Target, a DUF460 domain-containing protein from a Micrarchaeota archaeon (possibly a single domain of it): MYVIVGIDAGINVGYAVLDLNGALVAAGVEKEANDETIVRIVAKIGIPSLVASDVSPAPSFVSKVAARFNVRVFTPNKSMTADEKRLIGSNIIDPHIRDAYAAAVKAYRNYANRLRQVDKLGTLEDKNKLKHLIIQGQALAKILKPEHKPKLPHIERRSVKKKSTKKRK

Starting design, an 87-residue minibinder: NELELSPEEEARFQAAVRVVREVLGDRFEVSEEEMRRNFAEAVRSGDFGIFQVVPSGNRLFVRVSPNITAESLEELRQLLAFFAAQQ

Here is the predicted structure of the unmutated complex.
């Protein structure tokens, strides 16, 4: 199962795991966990498509978890406010799980219109794989409408990430 | 497998089982034997966890560690209620 993973780093590490329909499918809190512990927990739940942070820039802990799965980190354009996180996670009392859930929901919402387009395809049996590919950056845009696809989603990366792609040849 | 818990550990474990029963009733299958096994393993290993909930169909995997407190038990209760409401 493909998932979006929200992580609230700190002494108590909160995590919230969504499926690619935005439903919460796992959550928990780990005291003083390192990135390896969170990686093991998440790997038992599903295959990450994206790891989400509620702050910008993402904490190094969150970036390390994303790197272990070879996926990108979603960050908001600016750090989410306490009121925004409370609104999204109004039924979640644990602040660490609430902040992780809010990050994951915001990441999901960034893709939600495109993911709903996959649901409209009717008889397509690998909808979750297509949703995973959409979140991974550019595959669905090439499959459906290659002339308008973005190159990458808005993802926080190291400055050296951009590699010389080519060119000639 | 060694499943013996101290009286304090047993009381914390039973408090968690009570929360699971009160919130979920018969609506979800939760293995209390698995919960006890995982709790005892956390005691032996010094596991950093507090709690985890993973739904799978009509079943919930619930893991609780000896780090759980009265405050985190209430947080677990609310998380279980959240999953139950998604049904």
């Amino acid at each position: 199962m493909y998932v979006i993973v929200g992580i609230d780093a700190g002494i108590n590490v909160g995590y919230a795991v969504l499926d690619l329909n935005g439903a919460l499918v796992a959550a928990g809190v780990e005291k003083e966990a390192n990135d390896e512990t969170i990686v093991r927990i998440v790997a038992k739940i599903g295959i990450p498509s994206l790891v989400a942070s509620d702050v910008s820039p993402a904490p190094s802990f969150v970036s390390k978890v994303a790197a272990r799965f070879n996926v990108r980190v979603f960050t908001p354009n600016k750090s989410m406010t306490a009121d925004e996180k409370r609104l999204i996670g109004s039924n979640i009392i644990d602040p660490h799980i609430r902040d992780a859930y809010a990050a994951a929901v915001k990441a999901y919402r960034n893709y939600a219109n495109r993911l709903r387009q996959v649901d409209k395809l009717g008889t397509l049996e690998d909808k979750n794989k297509l949703k995973h590919l959409i979140i991974q950056g550019q595959a669905l845009a090439k499959i459906l409408k290659p002339e308008h696809k973005p190159k990458l989603p808005h993802i926080e990366r190291r400055s050296v990430k951009k590699k010389s792609t080519k060119k000639r040849k | 497998n060694e499943l013996e818990l101290s009286p304090e550990e047993e009381a914390r474990f039973q408090a968690a089982v009570r929360v699971v029963r009160e919130v979920l009733g018969d609506r979800f299958e939760v293995s209390e034997e698995e919960m006890r096994r995982n709790f005892a393993e956390a005691v032996r290993s010094g596991d950093f966890g507090i709690f985890q909930v993973v739904p799978s169909g009509n079943r919930l995997f619930v893991r609780v560690s000896p780090n759980i407190t009265a405050e985190s038990l209430e947080e677990l209760r609310q998380l279980l209620a959240f999953f139950a409401a998604q049904q």

The site on the target comprised strand residues N12, Y15 and V25 through K31, helix residues I41, I45, I97 and Y101, and loop residues A23, L24 and N91 through D94. All structures and effects on binding were computed, and none was measured. The starting design, which could not be placed reliably on the target, served as the first running best.

Trial 1, F48D, was predicted to reduce affinity. It exchanged an aromatic ring in a binder loop for a short, negatively charged side chain. Neither version had a dependable position on the target, so contacts could not explain the difference. F48 was retained.

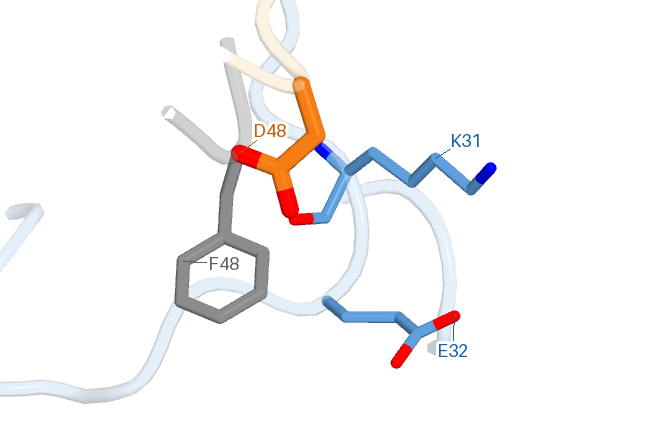
F48D near target K31 and E32, with the old side chain in gray, the new one in orange and target residues in blue. Only one of the repeated predictions is pictured each time, with dashes for its possible hydrogen bonds; the text goes by what most predictions agree on, which may be fewer bonds.

Carrying Q78S in trial 2, the design was predicted to bind more strongly than the running best. It now settled into a defined pose, in which S78, on the binder's third helix, hydrogen-bonded to the backbone of target N91 and I93 and rested against I93. A short hydroxyl side chain may have let the helix approach this loop more closely than glutamine allowed. Q78S was carried forward.

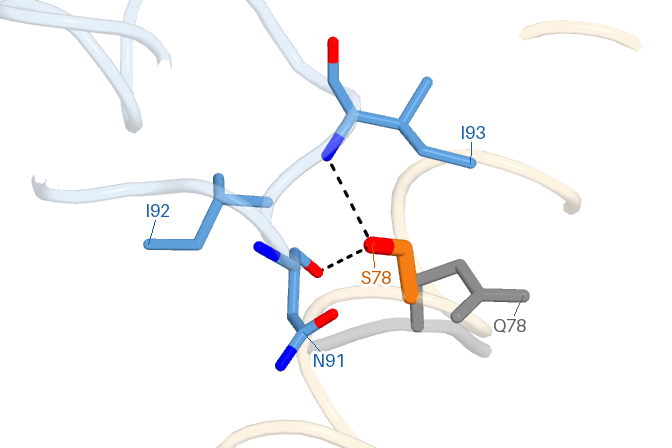
Q78S beside target N91, I92 and I93.

In trial 3, the computed effect of E75I on binding was strongly unfavorable. E75, also on the third helix, had lain against target D94, bringing like charges together. Isoleucine removed that repulsion, yet the binder no longer had a clear placement. A branched hydrocarbon was probably a poor neighbor for a carboxylate, which needs water or polar partners. E75 stayed.

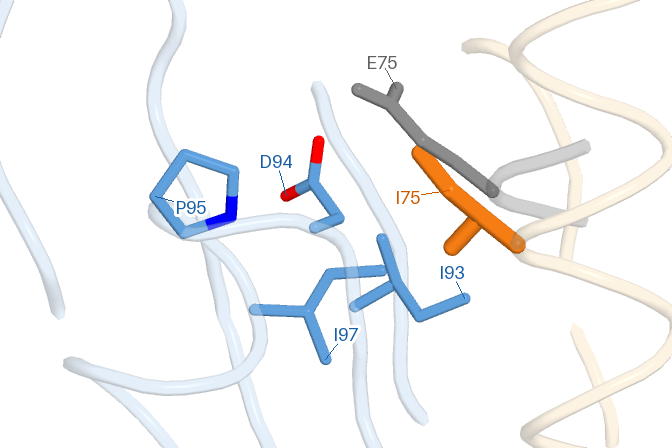
E75I with target I93, D94, P95 and I97.

Trial 4, S78V, was modelled as affinity-reducing. Valine lacked the hydroxyl with which serine had engaged the backbone of target N91 and I93, and the pose became uncertain. Since glutamine had also done worse than serine, the position seemed to call for a side chain that was both small and polar. S78 was kept.

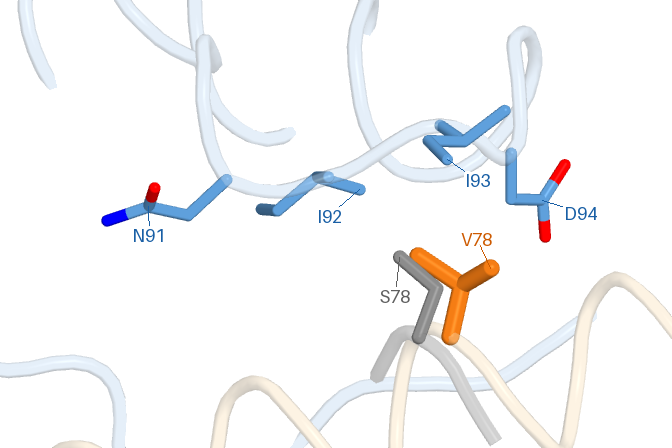
S78V next to target residues N91 through D94.

With Q52R in trial 5, the design was expected to be a weaker binder than the running best. Q52, on the binder's first strand, had touched target Y15 and hydrogen-bonded to it, whereas the arginine variant could not be positioned with confidence. Arginine can also donate hydrogen bonds, but its length and charge may have fitted less well than a neutral amide. The edit was dropped.

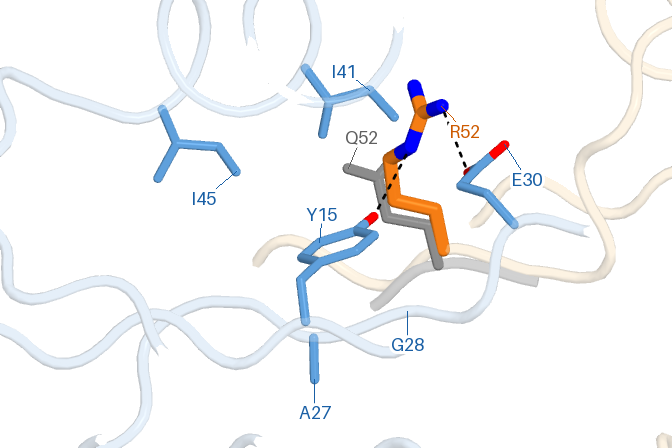
Q52R with target Y15, E30, I41 and I45.

The predicted effect of I50Y in trial 6 was unfavorable. I50, on the first strand, had made a backbone hydrogen bond with target V29 while nestling against V29 and K31. The tyrosine variant had no well-defined binding mode. Isoleucine's compact, branched side chain suits a strand, and a long phenol may have been hard to accommodate without disturbing the pairing. I50 remained.

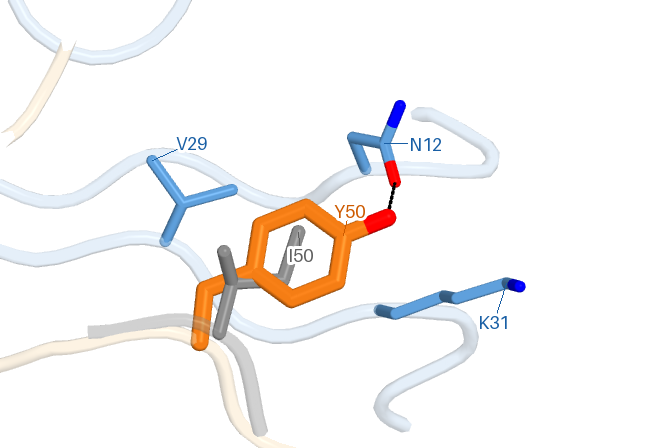
I50Y alongside target N12, V29 and K31.

Trial 7, F82D, was predicted to reduce affinity sharply. On the third helix, F82 had sat among target L24, I92 and Y101, a largely hydrophobic group well suited to a phenyl ring. With aspartate, the binder's placement became unreliable. The likely cost was twofold: nonpolar contact was lost, and a charge was brought to a surface that could do little to solvate it. F82 was retained.

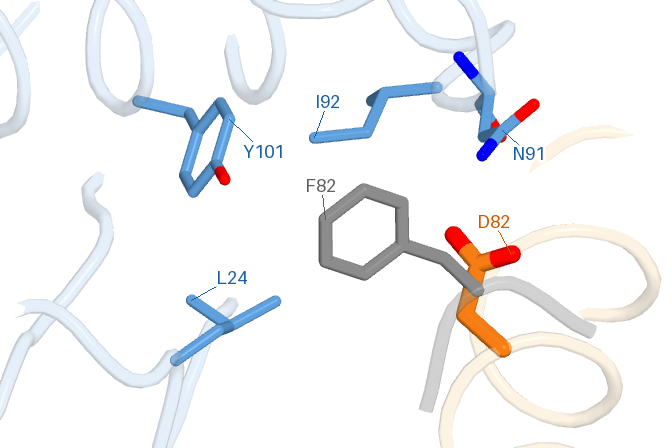
F82D among target L24, N91, I92 and Y101.

Carrying Q52W in trial 8, the design was modelled as a far weaker binder than the running best. The edit removed the amide that had hydrogen-bonded to target Y15, and no trustworthy pose emerged. Together with the arginine result, this suggested limited room beside the paired strands, with a rigid indole especially difficult to fit. Q52 stayed.

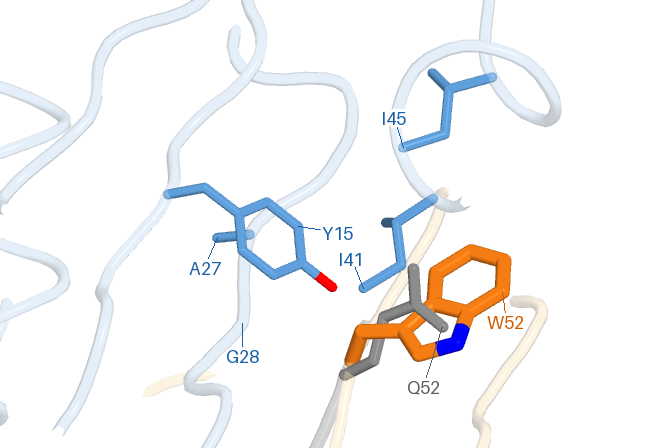
Q52W with target Y15, A27, G28, I41 and I45.

In trial 9, the computed effect of F82H was unfavorable. Histidine offered a smaller, more polar ring where phenylalanine had met target L24, I92 and Y101, and the binder's position was left in doubt. The setback was milder than with aspartate, perhaps because a flat ring preserved some of the original shape. The edit was not kept.

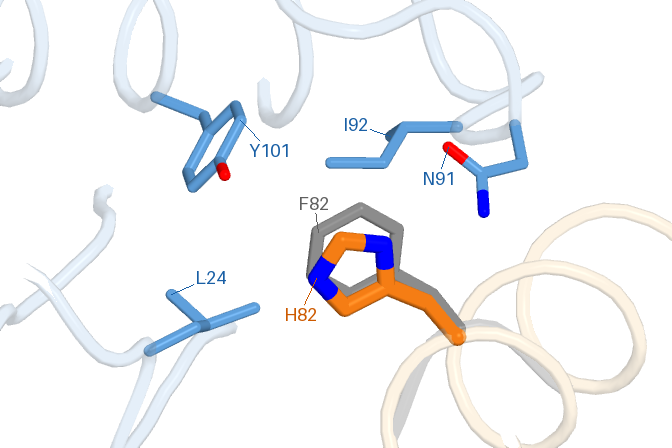
F82H near target L24, N91, I92 and Y101.

Trial 10, L79W, was modelled as strongly affinity-reducing. From the third helix, L79 had contacted both A27 on the target's strand and I97 on its helix. The tryptophan variant could not be placed reliably. Both side chains are hydrophobic, so size was the more plausible problem, with the indole crowding a space that leucine already filled. L79 remained.

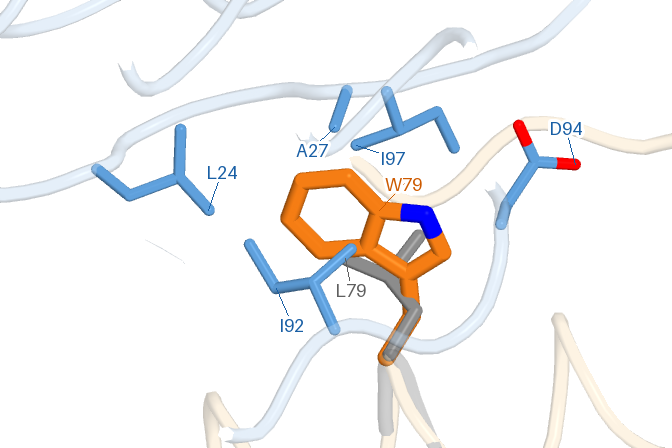
L79W, laid onto the earlier design's pose, with target L24, A27, I92, D94 and I97.

With E75N in trial 11, the design was predicted to bind more tightly than the running best. Glutamate had held a negative charge against target D94, whereas asparagine kept the contact and formed a hydrogen bond with it. Elsewhere, a close approach between the like charges of binder D47 and target E30 disappeared. Isoleucine had also removed the charge at position 75 and fared badly, so the benefit probably depended on giving D94 a neutral, polar partner. E75N was carried forward with Q78S.

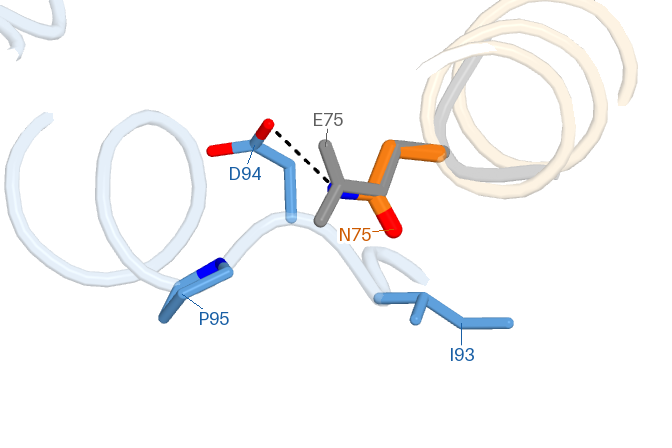
E75N beside target I93, D94 and P95.

The predicted effect of F51Y in trial 12 was strongly favorable. F51, on the first strand, had paired its backbone with target V29 and laid its ring against V29 and I97. Tyrosine preserved all of this and added a hydrogen bond to target D94, while binder N75 lost its own bond to that residue. The edit added only a hydroxyl, which suggested that a donor held on an already seated ring was a particularly good partner for the carboxylate. F51Y joined the running best.

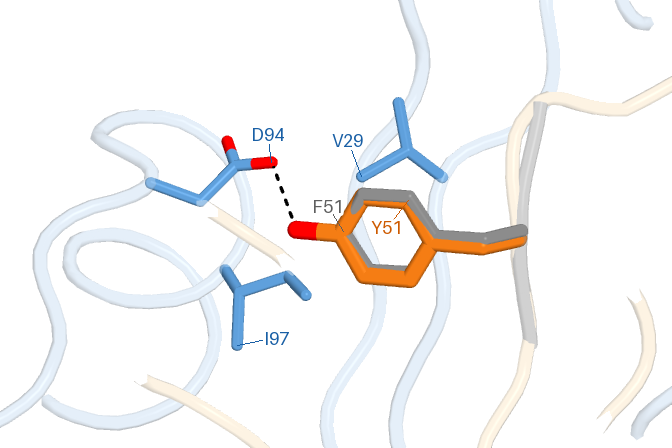
F51Y with target V29, D94 and I97.

Trial 13, F82M, was computed to reduce affinity greatly. Methionine reached the same target residues as phenylalanine did in the running best, namely L24, N91, I92 and Y101, so the contacts did not explain the loss. One reading, consistent with aspartate and histidine too, was that this patch preferred a rigid, nonpolar ring and that hydrophobicity alone was insufficient. F82 was kept.

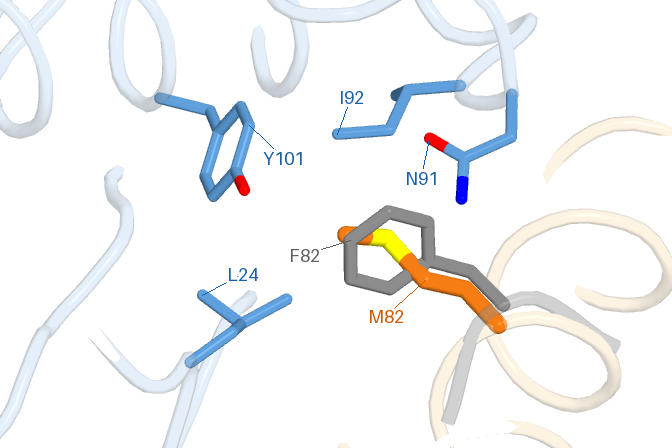
F82M among target L24, N91, I92 and Y101.

Carrying Q52I in trial 14, the design was expected to bind more weakly than the running best. Isoleucine gave up the hydrogen bond to target Y15 and leaned on target I41 instead, while binder Q86 gained a contact with target A23. These additions apparently did not make up for the polar interaction. As with arginine and tryptophan, the result pointed to a preference for glutamine's slim, neutral amide. The edit was dropped.

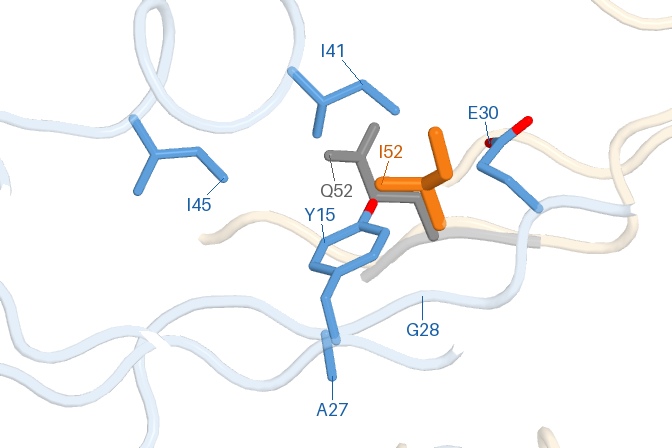
Q52I near target Y15, E30, I41 and I45.

In trial 15, the modelled effect of P55M was favorable. P55, on the first strand, had rested against target V25, and methionine instead formed a backbone hydrogen bond with it. Proline has no backbone NH and fits poorly in a regular strand, so its removal probably let the pairing extend. No other replacement was tried, leaving the value of the methionine side chain itself unknown. Binder N75 also regained its hydrogen bond to target D94, and binder Q86 came into contact with target A23. P55M was kept.

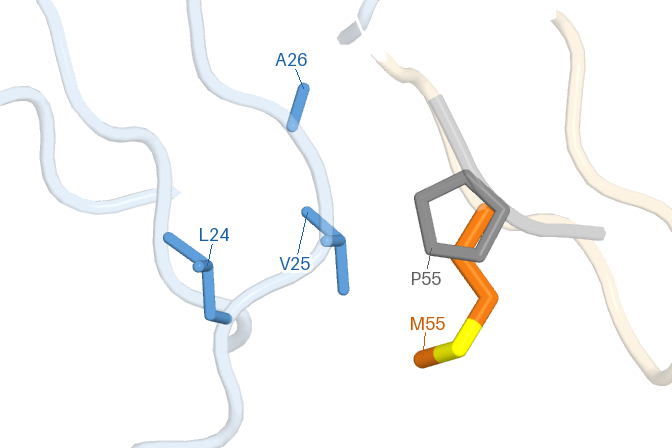
P55M alongside target L24, V25 and A26.

The best design overall carried F51Y/P55M/E75N/Q78S, had a confidently modelled interface and was predicted to bind far better than the start.

Final design: NELELSPEEEARFQAAVRVVREVLGDRFEVSEEEMRRNFAEAVRSGDFGIYQVVMSGNRLFVRVSPNITAESLENLRSLLAFFAAQQ

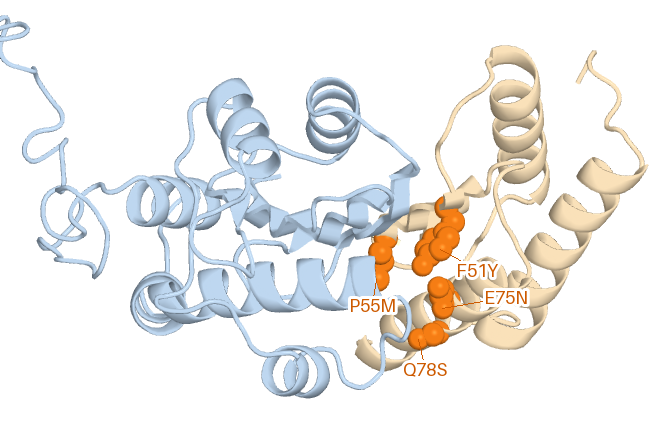
The whole final complex, with the target in pale blue, the binder in pale orange and the side chains of F51Y/P55M/E75N/Q78S as orange spheres.

The predictions favored a binder that ran a strand along the target's V25 to K31 stretch and set a helix beside it. Backbone hydrogen bonds joined binder F48 to target K31, I50 and Y51 to V29, V53 to A27, and M55 to V25. The preferred nonpolar side chains on the binder were a compact, branched one at 50, a leucine-sized one at 79 and a phenyl ring at 82. Binder V54, F83 and Q86 covered target A23 through A26 but were never varied. Neither was binder D47, which ended up near the like charge of target E30 again.

Among the binder's polar contacts, the predictions favored tyrosine at 51 and a neutral amide at 75 as donors to target D94, glutamine at 52 for target Y15, and a small hydroxyl at 78 for the backbone of target N91 and I93. They argued against proline at 55, acidic residues at 48, 75 and 82, bulkier side chains at 50, 52 and 79, histidine or methionine at 82, and hydrocarbon replacements for the polar groups at 52, 75 and 78.